# Side-chain replacements in a minibinder against SdhE

The starting design is a 66-residue, three-helix minibinder that lays its first helix against the FAD assembly factor SdhE from a Magnetococcales bacterium.

Target sequence: MTDILKKEIQFRGQRRGIKELDMIMGRFIENELNHLNEDELTALRNILLESDLDLLAYFQNEKPLPPHLNADLFIKIKKNYHPSI

Starting binder sequence: SKSAQQYKTDAIWDAYLISLKKGKPLSEKDAEKIWLKYFREARKAGKPLKESAKIAYQMLLDLLEN

Here is the predicted structure of the unmutated complex.
């Protein structure tokens, strides 16, 4: 279960249609994937299922993060990419 | 609705899972190759970008399920 879930996360994180998202997700996965528990892995998969346009809008604070996406994990992804924030 | 890139990503991942289930593993590289073949065929037939990606998704999954 966890191995196939990690493989899906790696696969989806490295195959974005927007270069910035490819870098944001790739960096987070490289640094943090093996530190996430199963609930966090599931939450990360849910974030990765979002469209590139929606994700970019969430990262740019142009749209609010919807309630079905884990806000704490989303913040962690943002901080890993922009650690001075 | 899914973008062309989302159809591509979903197709490759879903093809991989189907191939494992059927005991005939298909690599990501080979799944991408087949998807691209179908995508290019649809583009050559004049289909729009997103529609071509959706067609390639459906054709790849149909190939592996049948």
């Amino acid at each position: 279960m966890t191995d196939i879930l990690k493989k899906e996360i790696q696969f989806r994180g490295q195959r974005r249609g927007i270069k910035e998202l490819d870098m944001i997700m790739g960096r987070f996965i490289e640094n943090e994937l093996n530190h996430l528990n199963e609930d966090e892995l599931t939450a990360l998969r849910n974030i990765l299922l979002e469209s590139d346009l929606d994700l970019l809008a969430y990262f740019q604070n142009e749209k609010p993060l919807p309630p079905h996406l884990n806000a704490d994990l989303f913040i962690k992804i943002k901080k890993n990419y922009h650690p001075s924030i | 609705s899914k973008s062309a890139q989302q159809y591509k990503t979903d197709a490759i991942w879903d093809a991989y899972l189907i191939s494992l289930k059927k005991g005939k593993p298909l690599s990501e590289k080979d799944a991408e190759k087949i998807w691209l073949k179908y995508f290019r065929e649809a583009r050559k037939a004049g289909k729009p970008l997103k529609e071509s990606a959706k067609i390639a998704y459906q054709m790849l999954l149909d190939l592996l399920e049948n």

Binder residues Thr9, Ile12, Trp13 and Glu28 gather around target Phe11. Trp13 also lies against target Ile4, Lys7 and Glu8, with binder Tyr16 and Leu17 extending this patch. Salt bridges join binder Asp10 to target Arg12 and binder Glu32 to target Arg15. All structures and binding outcomes described here are computational predictions, not measurements.

Each trial modifies the best design so far, called the parent. Replacements always refer to the binder.

## Trial 1: I12A and E32L

Ile12 rests on target Phe11, and Glu32 pairs with target Arg15. With both replaced, computed binding goes down sharply. The variant cannot be placed reliably on the target. Alanine probably leaves Phe11 less covered, and leucine cannot form a salt bridge, but the two effects are not separated.

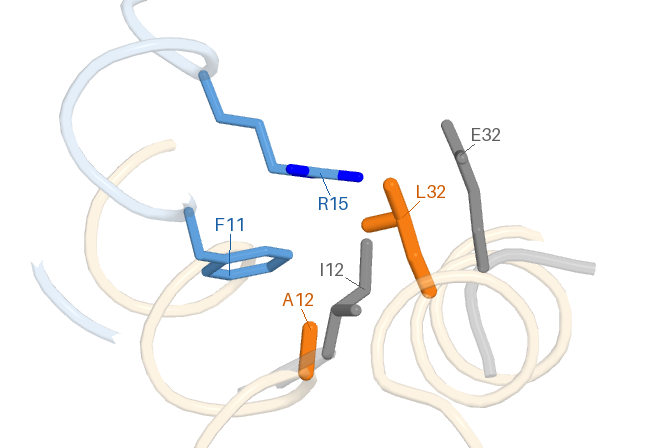
I12A and E32L near target Phe11 and Arg15, with old side chains gray, new ones orange and target residues blue. These views use one predicted model apiece and draw its polar contacts as dashes; the description keeps to bonds found in a majority of the models.

## Trial 2: E32K and R43K

E32K reverses the charge facing target Arg15, while R43K alters a residue with no regular target partner. Predicted binding is essentially unchanged, and the parent stays. Neither lysine engages the target, but binder Glu28 takes over the bridge to Arg15, and binder Lys8 no longer sits near that like charge. This compensation may explain why Glu32 is dispensable, and it casts suspicion on I12A in trial 1.

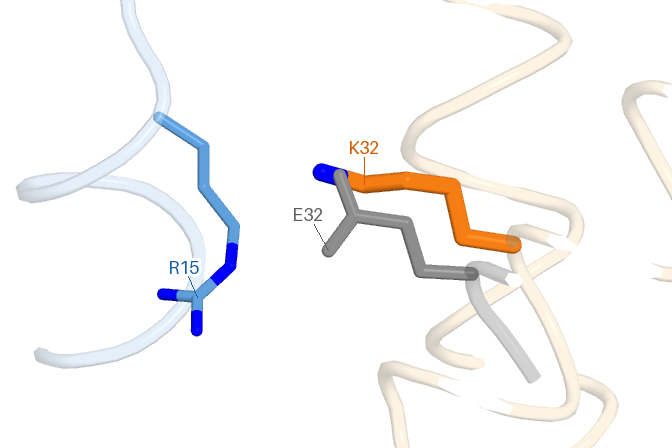
E32K beside target Arg15.

## Trial 3: Q5Y, T9V and I12W

Gln5 hydrogen-bonds to the backbone of target Arg15, while Thr9 and Ile12 lie against target Phe11. The triple variant is a poorer predicted binder and is set aside. Tyr5 spreads over target Arg15, Arg16 and Gly17 without the hydrogen bond, and Val9 and Trp12 each meet Phe11 and Arg15. Binder Glu28 leaves Phe11 and pairs with Arg15. The added bulk may not repay the lost bond.

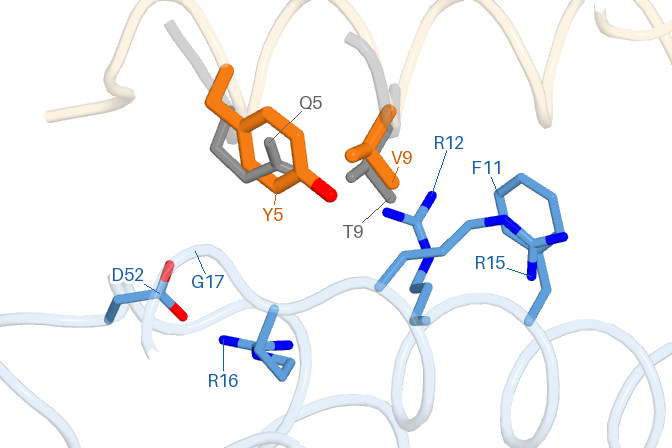
Q5Y and T9V with target Phe11 and the Arg15 to Gly17 loop.

## Trial 4: Q5N and T9V

Gln5, bonded to the target Arg15 backbone, becomes a shorter amide, and Thr9, on target Phe11, becomes valine. This pair is predicted to bind more tightly and forms the new parent. Asn5 preserves the hydrogen bond, Val9 reaches both Phe11 and Arg15, and binder Lys8 is no longer close to Arg15. Exchanging a hydroxyl for a methyl plausibly suits the aromatic ring and the arginine's aliphatic stem, although neither replacement is tested alone.

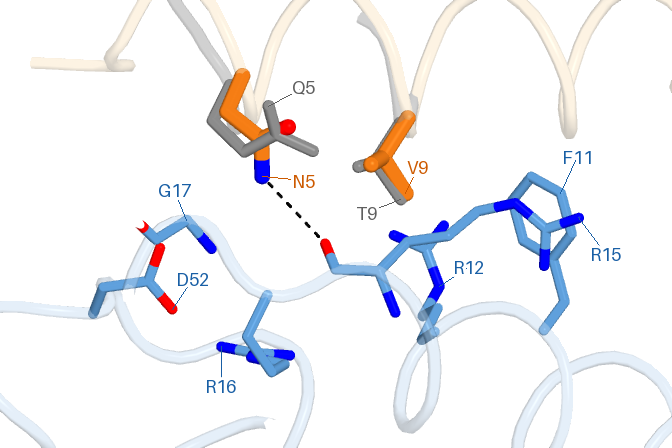
Q5N and T9V with target Phe11, Arg15 and their neighbors.

## Trial 5: L61I

Leu61, in the third helix, makes no lasting contact with the target. Its replacement leaves computed binding about where it was and is not kept. Ile61 also stays out of the interface, and the site appears to accept either isomer.

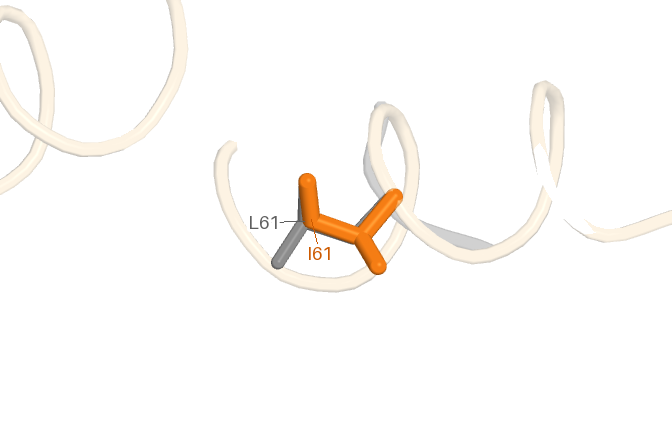
L61I, with no target residue near enough to show.

## Trial 6: E32D and L61I

In the present parent, Glu32 no longer holds a target partner, and Leu61 has none. Replacing both is computed to be neutral, so the parent stands. Asp32 and Ile61 are equally unengaged, and their similarity to the old residues probably explains the tolerance.

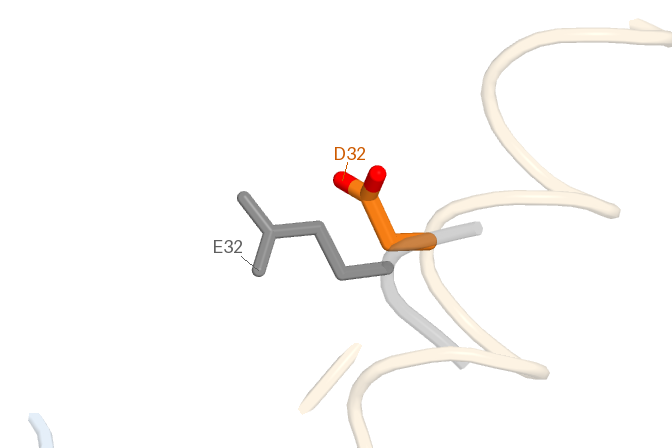
E32D, with no target residue in drawing range.

## Trial 7: I18V, I34V and E65K

Ile18, Ile34 and Glu65 belong to the first, second and third helices, and all lie outside the interface. Expected affinity hardly moves, and the replacements are dropped. The new residues find no target partner, and the fold seems to absorb the smaller side chains and the charge reversal.

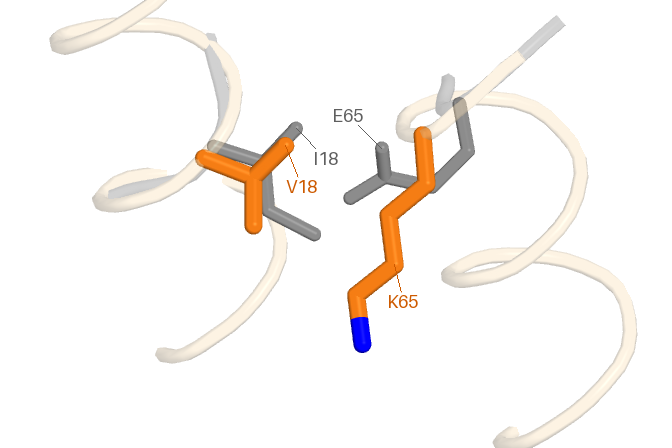
I18V and E65K, with no target residue close by.

## Trial 8: Q6H, I12W and Y16E

Along the first helix, Gln6 touches target Ser51, Ile12 target Phe11, and Tyr16 target Lys7. The combination is computed to be strongly unfavorable and is discarded. No dependable binding arrangement emerges. Tryptophan at position 12 now features in two poorer variants and may be too large, though losing the Tyr16 ring or introducing His6 could also matter.

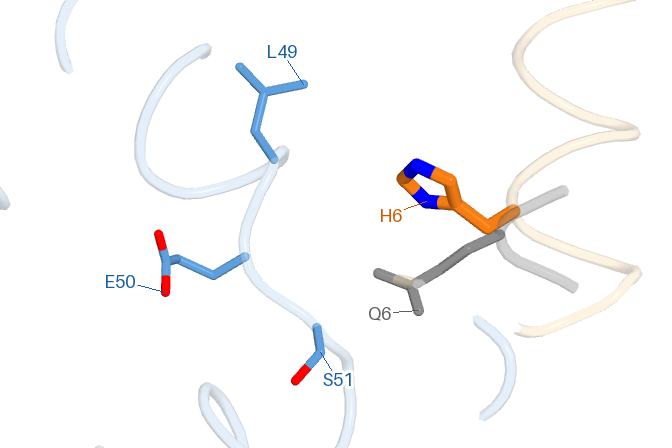
Q6H beside target Leu49, Glu50 and Ser51.

## Trial 9: P25E

Pro25 occupies the loop between the first two helices and has no persistent target contact. Glutamate here is expected to enhance affinity, and it is carried forward. Glu25 does not engage the target either, so contacts do not explain the gain. An effect on loop flexibility or overall charge is possible.

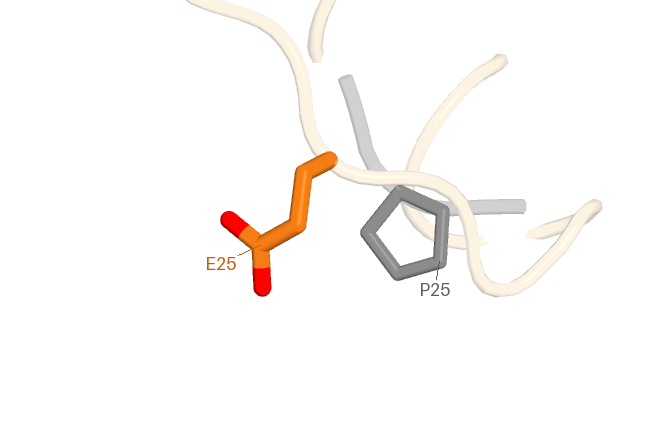
P25E, with no target residue near enough to appear.

## Trial 10: E32D, L63Y and E65K

Glu32 in the second helix and Leu63 and Glu65 in the third all lack stable target contacts. The variant is predicted to bind far more weakly and is not retained. The new residues also lack such contacts, leaving no direct explanation. Because E32D and E65K appear in earlier neutral variants, L63Y is the likeliest cause, perhaps through disturbed packing between the binder's helices.

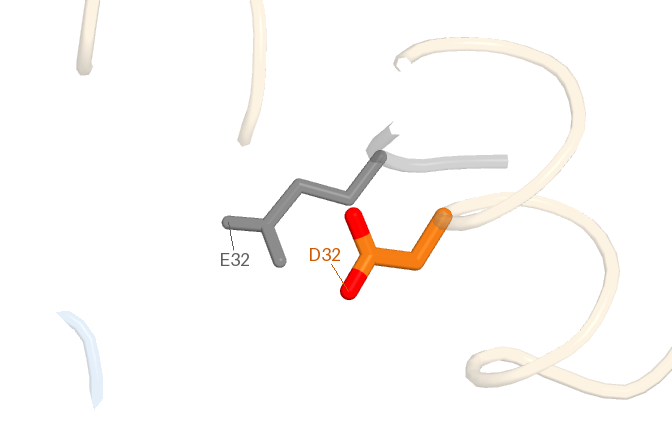
E32D, shown without any nearby target residue.

## Trial 11: Q6D, K8L and E32K

In this parent, Gln6 lies against target Ser51 and hydrogen-bonds to the backbone of target Leu49, while Lys8 and Glu32 have no regular partners. Computed binding goes up, and the variant becomes the parent.

Asp6 stays on Ser51 and now bonds to the backbone of target Asp52, despite their like charges. Binder Asn5 adds contact with target Gly17, and binder Val9 recovers a contact with target Arg15 that had lapsed. Leu8 and Lys32 remain unengaged. Asp52 begins a target helix, where an exposed backbone NH could suit a carboxylate, but the gain belongs to the replacements jointly.

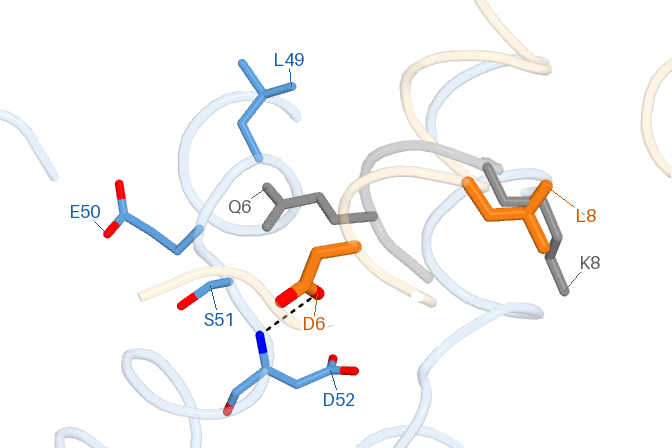
Q6D and K8L with target Leu49 through Asp52.

## Trial 12: D6E and L20F

Asp6 contacts target Ser51 and the Asp52 backbone, and Leu20 grazes target Ile4. Enlarging both is expected to reduce affinity, so the parent is kept. Glu6 retains the aspartate's contacts, but Phe20 does not settle on the target. Binder Asn5 loses target Gly17, and binder Val9 loses target Arg15. The longer acid may shift this end of the helix, although Phe20 could contribute.

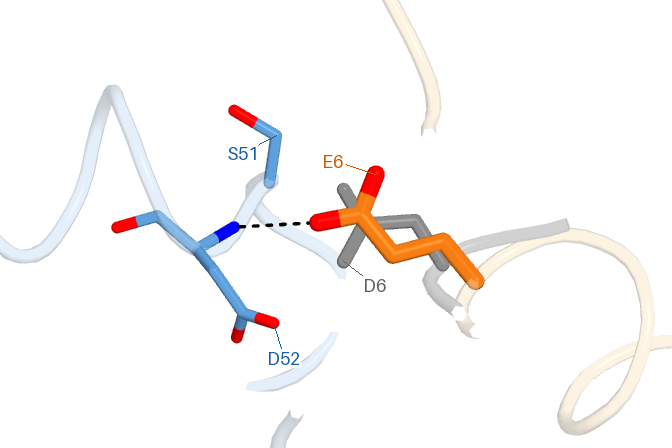
D6E beside target Ser51 and Asp52.

## Trial 13: N5K and D10E

Asn5 bonds to the target Arg15 backbone and touches Gly17, while Asp10 pairs with target Arg12. The result is a much poorer predicted binder, which is set aside. Glu10 keeps the salt bridge, but Lys5 only brushes the target's Arg15 to Gly17 loop, and binder Asp6 loses its backbone bond. A long cation probably fits poorly beside these arginines, though the extra reach of Glu10 may also displace the helix.

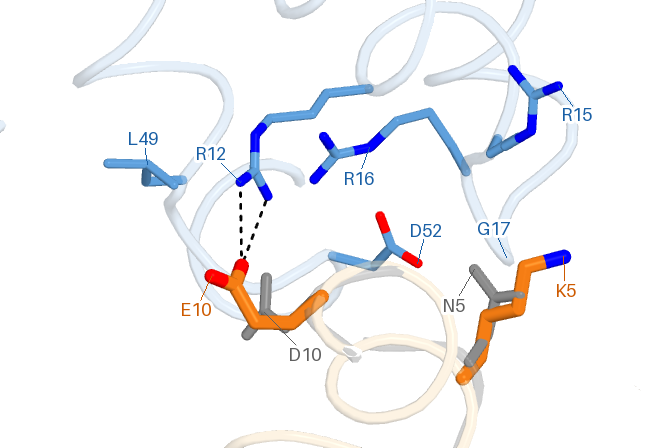
N5K and D10E with target Arg12, Arg15, Arg16, Gly17 and Asp52.

## Trial 14: D6N, D10E and L17F

Asp6 sits at target Ser51 and Asp52, Asp10 bridges to target Arg12, and Leu17 covers target Ile4. Computed binding falls steeply, leaving the parent in place. The variant's position is too uncertain to assign contacts. Altering both polar anchors while enlarging a hydrophobic contact may prevent the helix from seating.

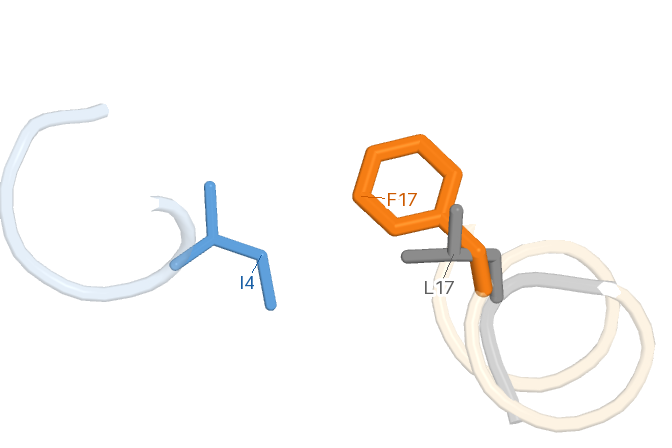
L17F near target Ile4, with the variant superimposed on the parent's pose.

## Trial 15: D6Q and V9A

Asp6, bonded to the target Asp52 backbone, reverts to glutamine, and Val9, against target Phe11 and Arg15, shrinks to alanine. These replacements are computed to be highly unfavorable and are dropped. Gln6 bonds to the target Glu50 backbone instead, and Ala9 reaches only Phe11. Binder Glu28 returns to Phe11, but binder Asn5 releases the target loop and binder Leu17 leaves target Ile4. Losses so far apart suggest that the whole helix shifts.

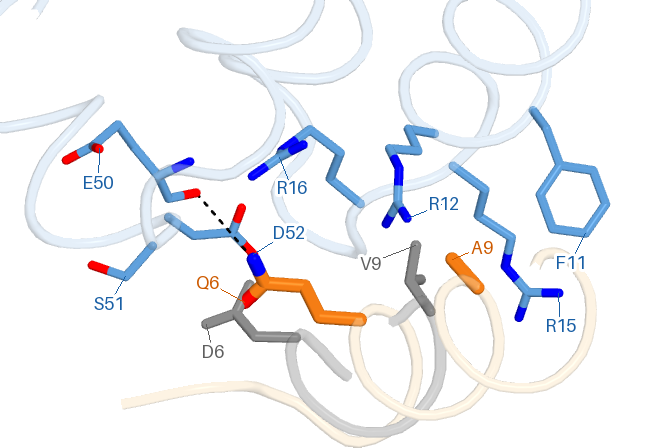
D6Q and V9A with target Phe11, Arg15 and Glu50 through Asp52.

## Trial 16: D6N

Asp6, which contacts target Ser51 and the Asp52 backbone, becomes a neutral amide of similar size. This lone replacement is expected to reduce affinity greatly and is not adopted. Asn6 merely skims target Leu49, Glu50 and Ser51, and the backbone bond is gone. Binder Asn5 and Val9 also lose target Gly17 and Arg15, respectively. The carboxylate's strength as a hydrogen-bond acceptor apparently outweighs its repulsion from Asp52.

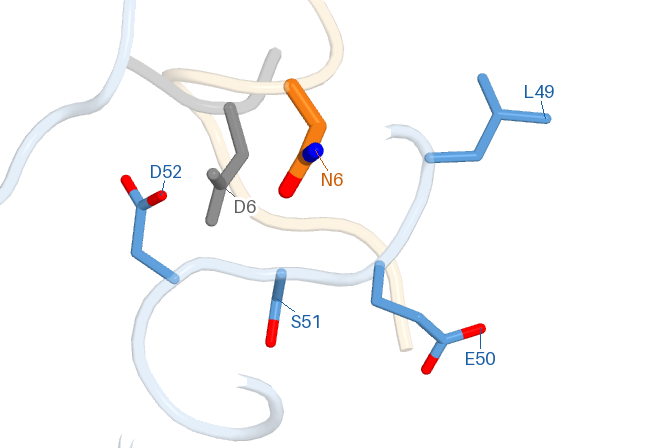
D6N beside target Leu49 through Asp52.

## Trial 17: D6Q and E25P

Both positions return to their starting residues, removing Asp6 from target Ser51 and Asp52 and the unengaged Glu25 from the binder loop. The variant is predicted to bind more weakly, and the parent stays. Gln6 touches Ser51 without the Asp52 bond, and Pro25 has no target partner. The decline agrees with trials 9 and 11, though the contacts do not establish why it is milder than with D6N.

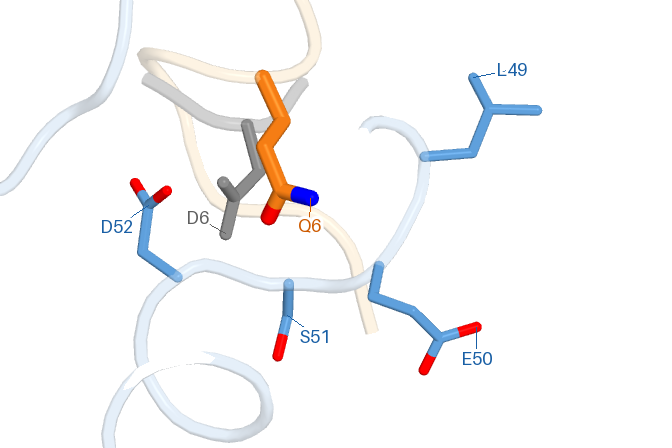
D6Q beside target Leu49 through Asp52.

## Trial 18: S1Y, K2T and W13I

Ser1 lightly contacts target Ser51, Leu53 and Asp54, and Lys2 grazes Ser51. Trp13 spans target Ile4, Lys7, Glu8 and Phe11. Computed binding drops markedly, and the variant is discarded. No well-defined complex is obtained. Isoleucine cannot cover the same surface as an indole ring, making W13I the probable cause, although it is not isolated.

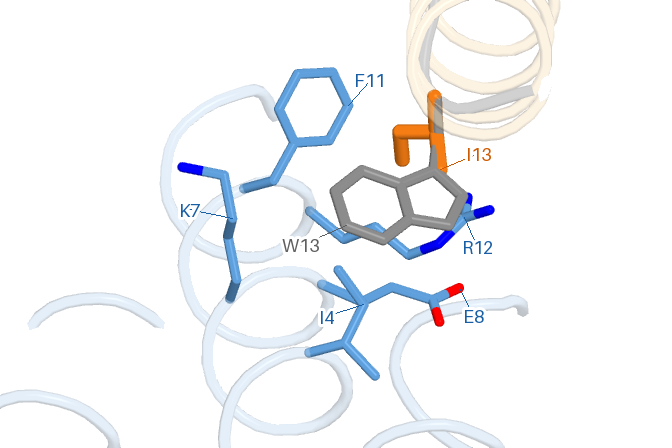
W13I near target Ile4, Lys7, Glu8, Phe11 and Arg12, with the variant overlaid on the parent's pose.

## Trial 19: S3A, D10I and Y16L

Ser3 makes glancing contact with target Asp52, Asp10 pairs with target Arg12, and Tyr16 lies along target Lys7. Together the replacements give a far poorer predicted binder, and the parent is retained. The variant has no reliable placement. Isoleucine cannot balance the charge of Arg12, and leucine offers Lys7 no aromatic face, so either loss could be responsible.

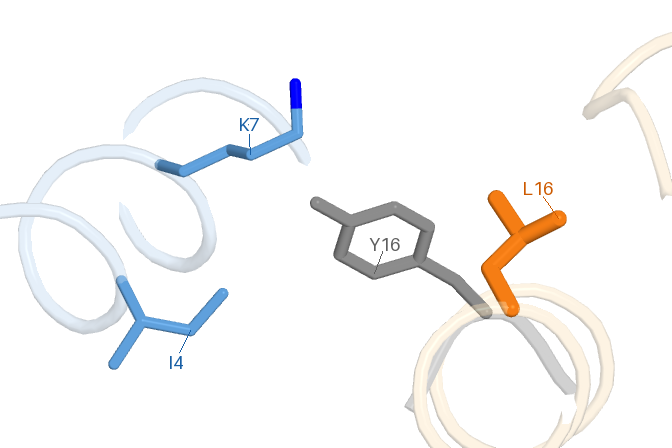
Y16L near target Ile4 and Lys7, with the variant placed in the parent's pose.

## The resulting design

The best design overall is the variant from trial 11: SKSANDYLVDAIWDAYLISLKKGKELSEKDAKKIWLKYFREARKAGKPLKESAKIAYQMLLDLLEN

It carries Q5N, Q6D, K8L, T9V, P25E and E32K. Its interface is modelled with confidence, and it is predicted to bind far more tightly than the starting design.

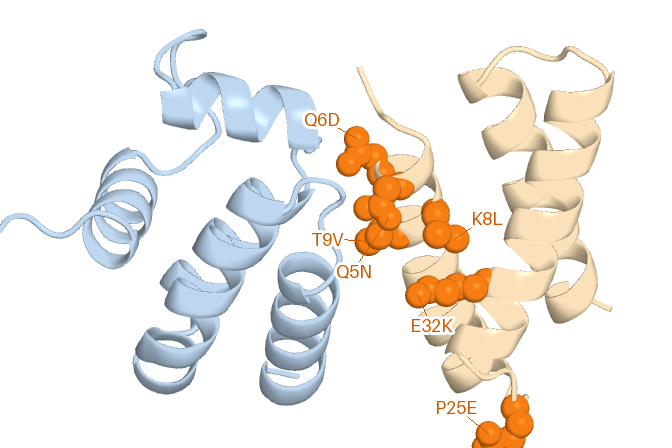
The final complex, with the target pale blue, the binder pale orange and side chains that differ from the start as orange spheres.

## What the target asks of a binder

The predictions favor a first helix that combines a hydrophobic face with short polar anchors. Binder Val9, Ile12 and Trp13 surround target Phe11, with Val9 also reaching Arg15 and the broad Trp13 ring extending over Ile4, Lys7 and Glu8. Binder Tyr16 supplies an aromatic surface for target Lys7, and Leu17 an aliphatic one for target Ile4.

Among the binder's polar positions, the favored residues are a short amide at 5 for the target Arg15 backbone, a short acid at 6 for the target Asp52 backbone, and aspartate at 10 for target Arg12. Binder Glu28 adds a salt bridge to Arg15 from the second helix. The case for Asp6 is the most direct, since its amide counterpart alone sharply lowers computed binding. Outside the interface, glutamate is favored over proline at 25, and position 32 tolerates either charge.

The predictions argue against neutralizing Asp6. With less certainty, because these changes come in combinations, they also disfavor longer side chains at 5, 6 and 10, a nonpolar residue at 10, alanine at 9 or 12, tryptophan at 12, phenylalanine at 17 or 20, tyrosine at 63, and loss of the aromatic rings at 13 and 16.